The starting design was a 114-residue nanobody against the endolytic peptidoglycan transglycosylase RlpA from Erythrobacteraceae, or possibly one domain of it.

Target sequence: MDTAPKPAAVEAITEQAEGELLGSGLASWYGKEFKGRRTASGEKFDPAELTAAHPTLPFGSLVRVTNTKTGQNVVVRINDRGPYTHKRMIDVSQAAARELGLIGPGSGQVSIALLGE

Starting nanobody: QVQLVESGGGLVQAGGSLRLSCAASGSTSSIYITGWYRQAPGKQRELVAAILRSGRTSYADSVKGRFTLSRDNAKNTVYLQMNSLKPEDTAVYYCNVQSEDNYWGQGTQVTVSS

Computed backbone of the complex, before any changes:
């Protein structure tokens, strides 16, 4: 109960964890054929890392991706550009797709929220 | 459905300025980010600047300090102010918006003469 104000560091961490809901759209995931290729950020793609491609969000952005049908979610770091096709919002790594339940269907409807830094 | 109309391109001497506009119409309430891309002949299309619904902006290193995004929410229009233009800035500039779908404008030519 201490009536003292919450520590500033705790409030900052909580505020950084809150997400700005961006929108929803179709997600797919990278096939294993992309392992080791350089992403647009210059990193080597590692299908075991929780990363994603987005056409416009800054590299390093943390995004909570939520499967809108199942509620499964995962936080990914943007390290690549694309997809540039009309209907696809985001492509996630294989590890992220597994957390989202997208491996079997190959794609699915998700929502994304931009987390604080 | 979102429609994008780009304008403001043209020919300008090095050191000059241009302001590009990207006016969005249709189902614009779900747009969460607007970006400006450019593509020079023989080069890949590259993102130069982006603005989120929140107003937060980001810029490619090659344009920081020279290009500035702004937005007029009443007109659903995003502006790219391009100052201190260099011949290397010559390209077709494309507006892109993201909502549930990905929308592109048809592009506007910017030519910077030396």

Numbering is sequential along each chain and follows no antibody scheme. All structures and outcomes here are computed predictions, untested by experiment.

The nanobody sat against the target with its three CDR loops and part of its framework. In CDR1, Y32 lay against target L22, H54, M89 and I112, and I33 against target T56 and L57. In CDR2, R53 hydrogen-bonded to the backbone of target L21 and L22, while R56 formed a salt bridge with target E117. Framework Y37 and CDR3 N96 both hydrogen-bonded to target T56. Binder residues D101 to W104 lined the target's Y84 to H86 loop, with N102 bonding to its backbone.

Each trial mutated the baseline, the best design up to that point, and was compared with it.

## Trial 1: Positions 54 and 98

S54->Q in CDR2 and Q98->K in CDR3 together ranked worse. S54 had only grazed target E20, while Q98 had rested against target H54 and P55. The variant could not be placed reliably on the target, so its new contacts are unknown. Lysine may be a poor fit near the target's positively charged R88, but either mutation could have been responsible.

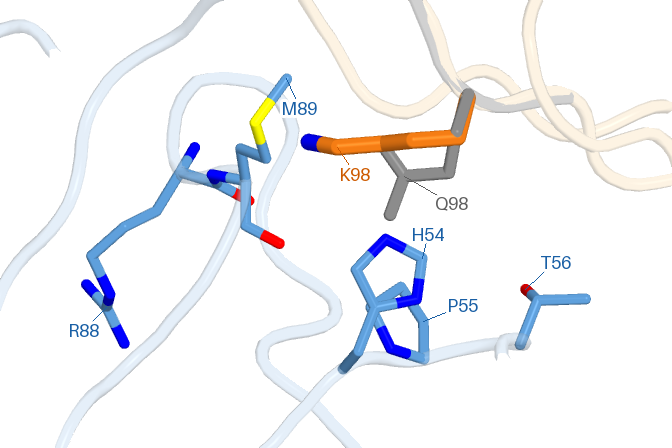
Q98->K laid onto the baseline pose near target H54, P55, T56, R88 and M89, with the old side chain gray, the new one orange and the target blue. Each close-up shows one of several predicted models, with close polar atoms joined by dashes; a bond that most other predictions lack is treated as absent in the text.

## Trial 2: Position 52

L52->I in CDR2 was predicted to destabilize the complex. The leucine had lightly touched target E20, L22, L57 and L114, a mostly hydrophobic patch, and the variant had no dependable pose. Isoleucine is just as hydrophobic but branches closer to the backbone, so shape may matter here.

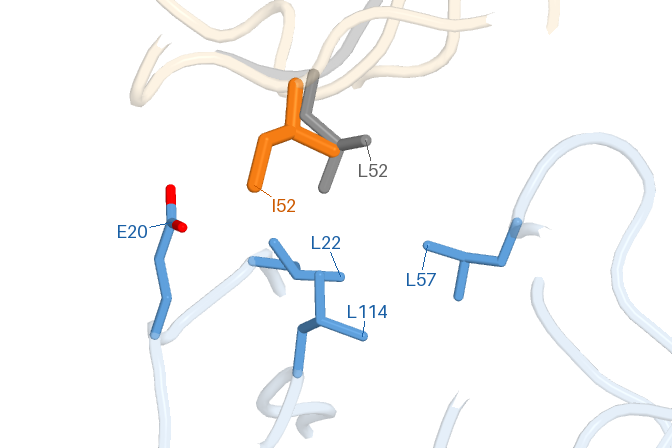
L52->I beside target E20, L22, L57 and L114.

## Trial 3: Position 30

With S30->D in CDR1, the modelled interaction got weaker. Serine had made only a glancing contact with target L22, and the variant's binding mode was uncertain. Such a marginal contact does not explain the loss.

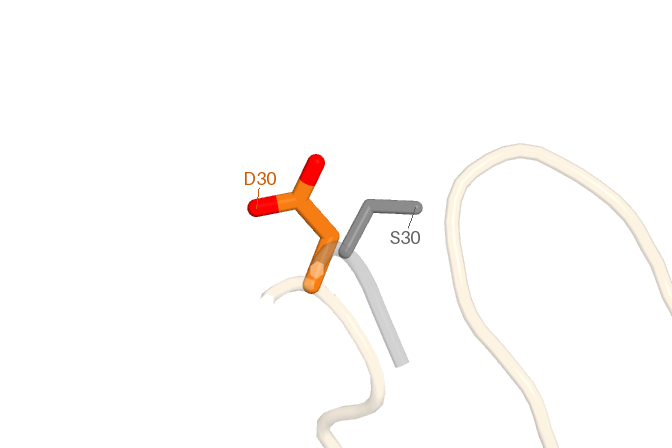
S30->D, with no target residue close enough to be drawn.

## Trial 4: Positions 34 and 53

Combining T34->S in CDR1 with R53->L in CDR2 was predicted to be damaging. T34 had brushed target T56, and R53 had hydrogen-bonded to the backbone of target L21 and L22. No trustworthy pose emerged. Leucine's side chain cannot make those bonds, which may have contributed, though the effect of losing threonine's methyl group was not separated out.

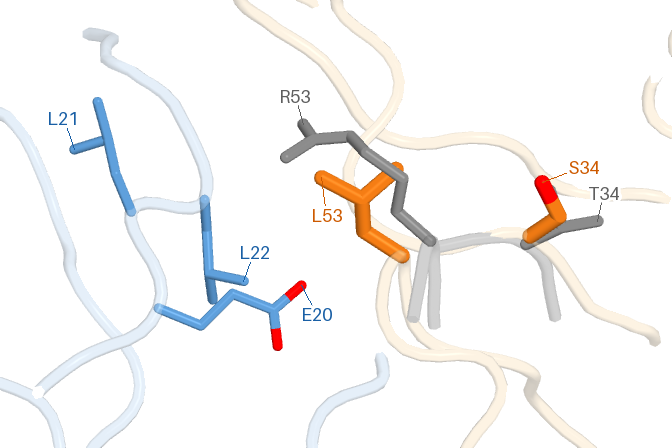
R53->L and T34->S laid onto the baseline pose, with target E20, L21 and L22.

## Trial 5: Position 100

E100->G in CDR3 ranked far better and became the new baseline. Glutamate had skimmed target S24, G25 and K87. Glycine kept those light contacts and added one with target M89, too small a change to explain the gain alone. Glycine has no side chain and allows backbone angles that other residues resist, so it may have let CDR3 settle more comfortably against the target.

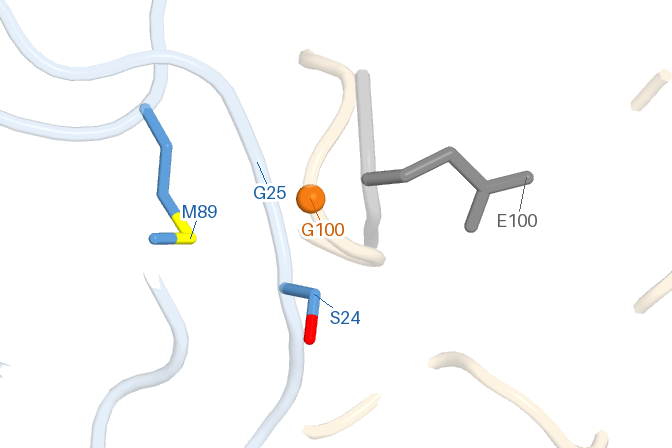
E100->G next to target S24, G25 and M89.

## Trial 6: Positions 100 and 101

The CDR3 mutations G100->D and D101->K were together predicted to destabilize the complex severely. G100 had sat lightly by target S24, G25, K87 and M89, and D101 against target H86. The variant's placement was unresolved. It restored an acidic side chain at position 100 and put a positive charge near target K87, and either could have been costly.

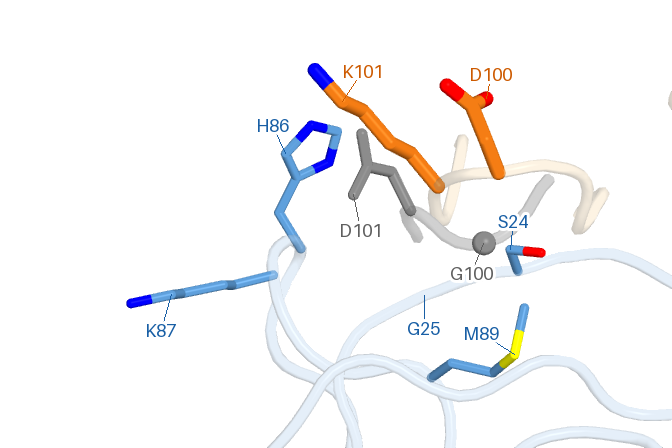
G100->D and D101->K among target S24, G25, H86, K87 and M89.

## Trial 7: Positions 101 and 103

D101->G with Y103->W, both in CDR3, was predicted to be tolerated, ranking about level with the baseline, which was kept. Glycine only grazed target T85, H86 and R88, whereas aspartate had lain against H86. Tryptophan preserved tyrosine's contact with that histidine, as another aromatic ring might.

Between them, binder N102 rearranged. It traded its backbone-to-backbone hydrogen bond with target H86 for one with T85, lost its packing against H86, and leaned on Y84 instead of bonding to it. These shifts may have roughly cancelled.

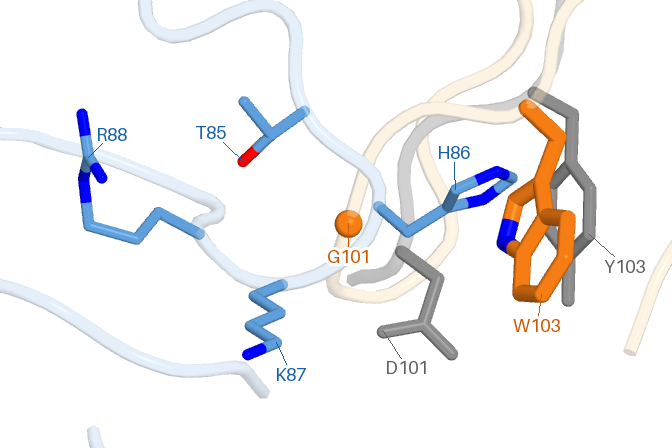
D101->G and Y103->W along target T85, H86, K87 and R88.

## Trial 8: Position 58

S58->N in CDR2 ranked worse. Serine and asparagine both rested against target P58, and the larger amide found no hydrogen-bond partner on the target in this model. The unchanged contacts leave the drop unexplained.

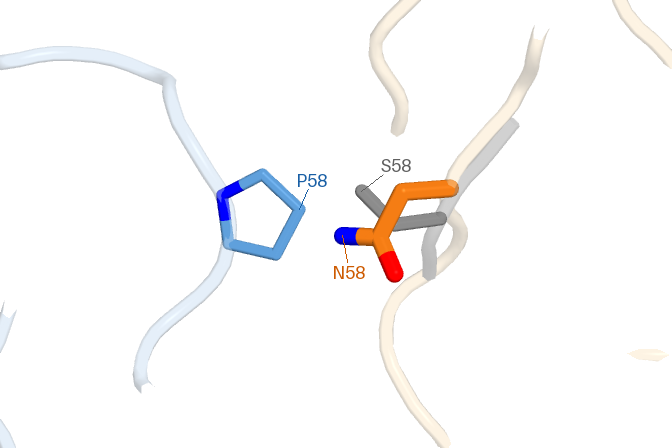
S58->N beside target P58.

## Trial 9: Positions 96 and 101

With N96->D and D101->Y in CDR3, the modelled interaction got much weaker. N96 had hydrogen-bonded to target T56, and D101 had contacted target H86. The variant could not be positioned with confidence. Aspartate lacks asparagine's hydrogen-bond donor and is costly to bury, while tyrosine needs far more room than aspartate, so both mutations are plausible causes.

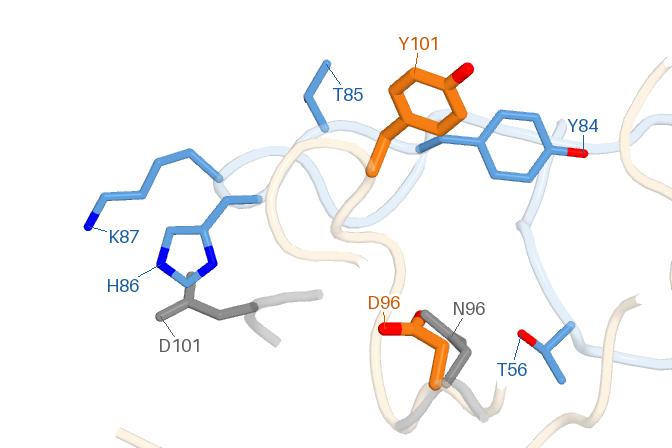
N96->D and D101->Y laid onto the baseline pose, with target T56 and Y84 to K87.

## Trial 10: Positions 100 and 103

G100->A and Y103->M in CDR3 ranked far worse as a pair. The baseline had glycine close to target S24, G25 and M89 and tyrosine against target H86, but the variant gave no reliable arrangement. The result fits the idea that position 100 prefers no side chain at all, though losing the ring at 103 could also account for it.

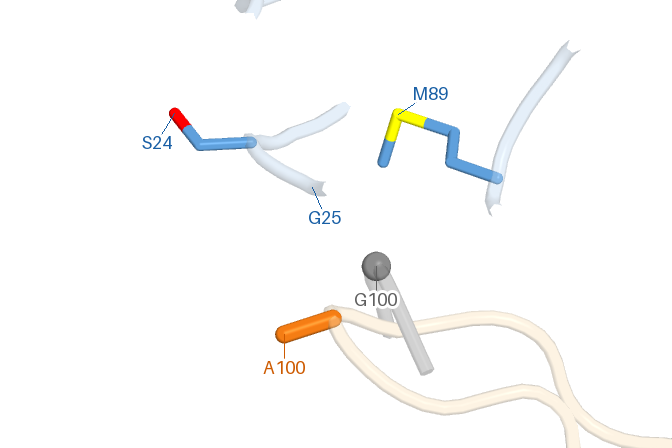
G100->A near target S24, G25 and M89.

## Trial 11: Positions 56 and 96

R56->K in CDR2 with N96->L in CDR3 was predicted to stabilize the complex substantially, and both mutations entered the baseline. R56 had by then been only brushing target L114, and lysine made no lasting target contact. L96 gave up asparagine's hydrogen bond to target T56 and lightly touched P55 and T56.

The surrounding bonds reorganized. Binder Q98 gained a hydrogen bond to target T56 and moved off H54, while binder Y37 lost its bond to T56. Binder N102 exchanged a bond to the backbone of target Y84 for one to that of R88. Leucine may suit the nonpolar surfaces of proline and threonine while leaving the hydroxyl to Q98, but neither mutation was tried alone.

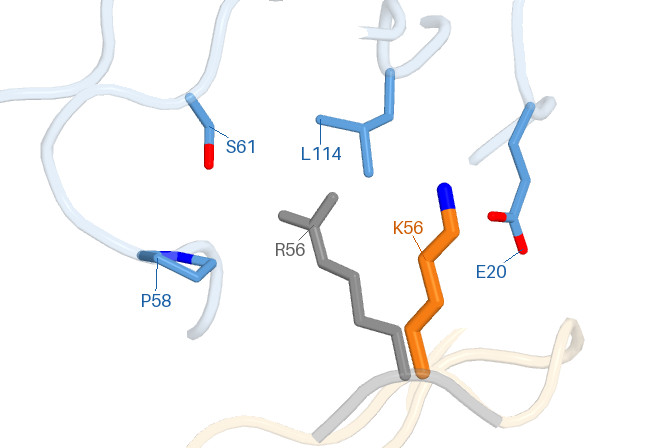
R56->K with target E20, P58, S61 and L114.

## Trial 12: Positions 32 and 101

Y32->F in CDR1 plus D101->H in CDR3 was predicted to be highly damaging. Tyrosine had covered target L21, L22 and G23, whereas phenylalanine left L21 and reached M89 and I112. Histidine lay against target H86 and K87 but lost the salt bridge that D101 made with K87 in this baseline.

Binder Q98 also abandoned target P55 and T56 to bond with H54 and the M89 backbone. Binder L96 pressed closer to target P55, and N102 stopped packing against target H86. The lost charge pair is a plausible cost, but it cannot be separated from these shifts.

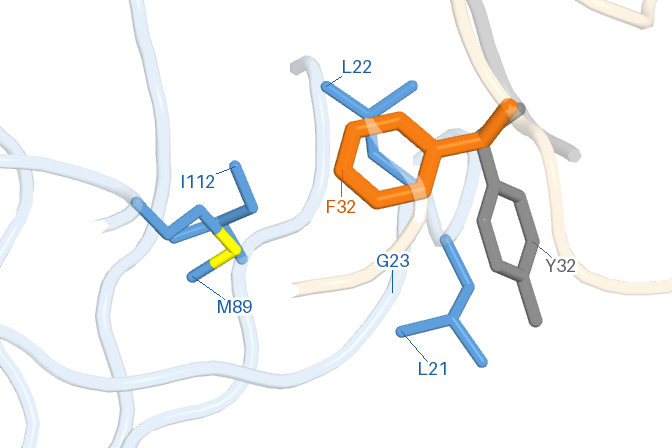
Y32->F against target L21, L22, G23, M89 and I112.

## Trial 13: Positions 98 and 99

The CDR3 pair Q98->R and S99->H ranked far worse. Q98 had fitted against target P55 and T56 and hydrogen-bonded to the latter, while S99 had just reached target S24. The variant's pose was uncertain. As in trial 1, a long, positive side chain at 98 accompanied a loss, suggesting that a neutral amide suits this spot, although both trials included a second mutation.

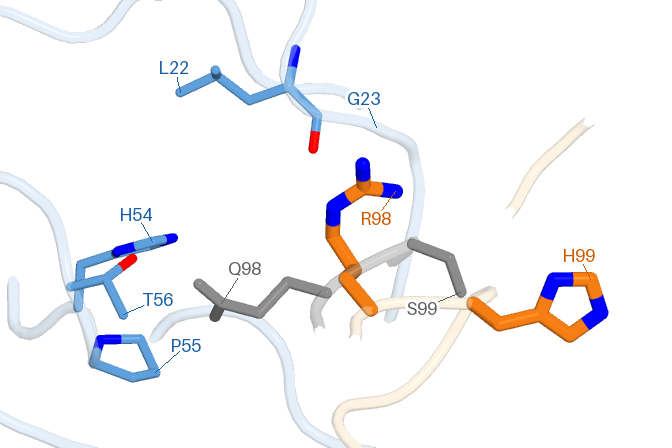
Q98->R and S99->H laid onto the baseline pose, with target L22, G23, H54, P55 and T56.

## Trial 14: Positions 33 and 103

I33->L in CDR1 and Y103->W in CDR3 made the modelled interaction much weaker. I33 had nestled against target L22 and T56, and Y103 against target H86. No dependable pose was found. Tryptophan had been tolerated in trial 7, which casts some suspicion on the altered branching at 33, but that trial had a different baseline and partner mutation.

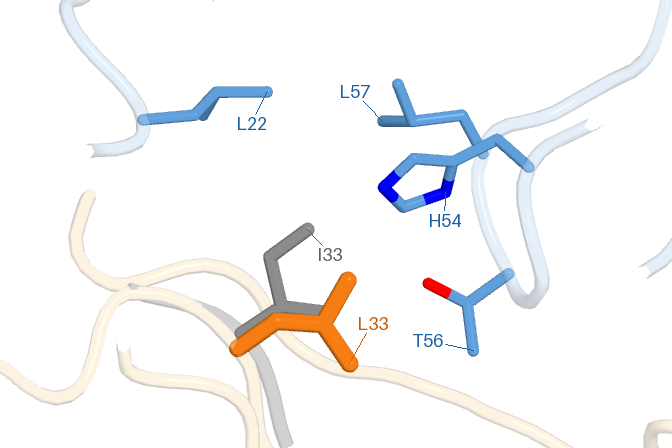
I33->L among target L22, H54, T56 and L57.

## Trial 15: Positions 32 and 103

Y32->M in CDR1 with Y103->V in CDR3 was predicted to destabilize the complex strongly. Methionine kept the contact with target L22 but lost L21 and G23. Valine scarcely reached target H86, and binder N102 lost its packing there too. Replacing both broad rings probably left too little surface in contact.

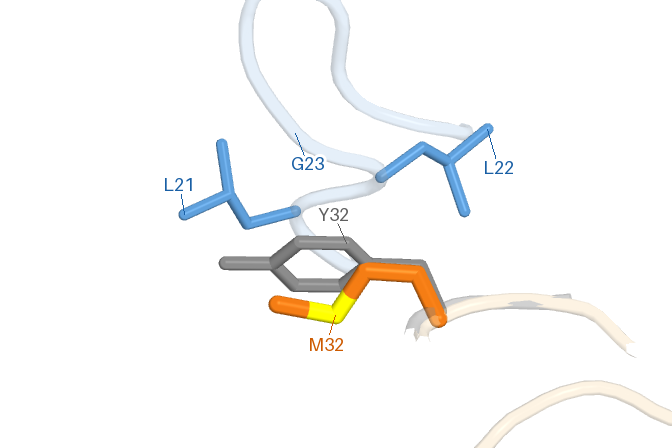
Y32->M beside target L21, L22 and G23.

## Trial 16: Positions 32 and 96

Y32->W in CDR1 together with L96->W in CDR3 ranked far worse. Y32 had lain along target L21 to G23, and L96 had lightly met target P55 and T56. The variant could not be seated reliably. Two bulky indole rings may have been more than the interface could accommodate.

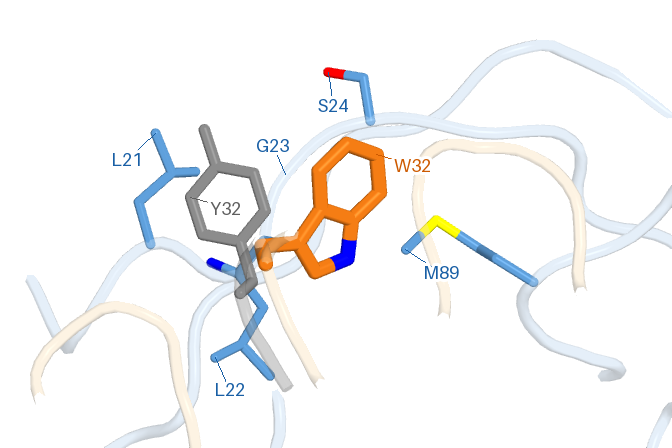
Y32->W near target L21 to S24 and M89.

## Trial 17: Positions 53 and 58

R53->K and S58->N, both in CDR2, were predicted to be advantageous and were carried forward. In this baseline R53 only grazed target E20, and lysine did the same. S58 had lightly touched target T56 and P58, whereas asparagine settled against P58 and hydrogen-bonded to the T56 backbone. Binder L52 also gained firmer contact with target L22.

S58->N alone had ranked worse in trial 8, where that bond did not form. Its value therefore seems to depend on context, supplied by K53, the mutations from trial 11, or both.

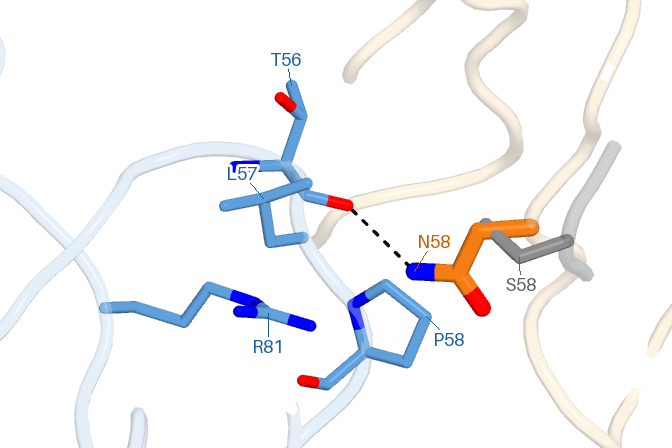
S58->N with target T56, L57, P58 and R81.

## The final design

The best design overall came from trial 17 and carried R53->K, R56->K, S58->N, N96->L and E100->G. It ranked far better than the start, and its interface was predicted with confidence.

Final nanobody: QVQLVESGGGLVQAGGSLRLSCAASGSTSSIYITGWYRQAPGKQRELVAAILKSGKTNYADSVKGRFTLSRDNAKNTVYLQMNSLKPEDTAVYYCLVQSGDNYWGQGTQVTVSS

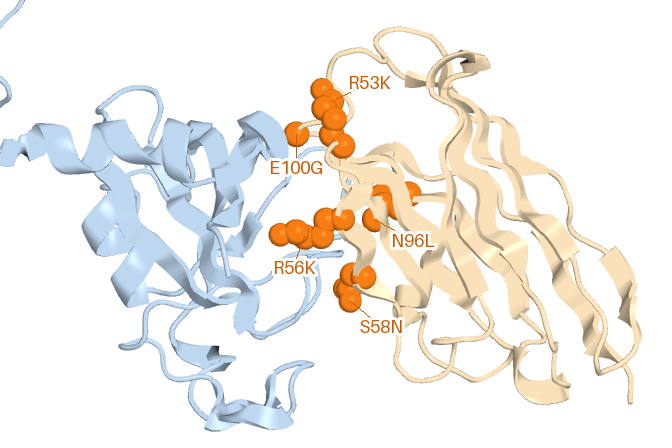
The final complex, with the target pale blue, the binder pale orange and the side chains that differ from the start as orange spheres.

## What this target wants

The predictions favor a binder that covers three neighboring surfaces. Along the target's E20 to G23 strand, they favor tyrosine at binder position 32 and branched hydrophobic residues, I33 and L52, against target L22. Binder S54 adds hydrogen bonds to target E20.

Around target P55 to P58, they favor nonpolar contact from binder I33, L47, A50 and perhaps L96, combined with neutral hydrogen-bonding groups. Binder Y37 bonds to the backbone of target P55, Q98 to T56 and, in the right context, N58 to the T56 backbone.

At the target's P83 to R88 loop, they favor asparagine at binder 102 to bond with the exposed backbone, and aromatic rings at 103 and 104 against target H86 and Y84. Aspartate at 101 pairs with target K87, although glycine was tolerated there in one earlier combination. Glycine at 100 gave the only gain traceable to a single mutation.

The predictions argue against isoleucine at 52, aspartate at 30 and glutamate at 100. Less certainly, because the evidence comes from paired mutations, they discourage other side chains at 100, replacing Y32 or I33, positive charge at 98 or 101, aspartate or tryptophan at 96, and losing the ring at 103.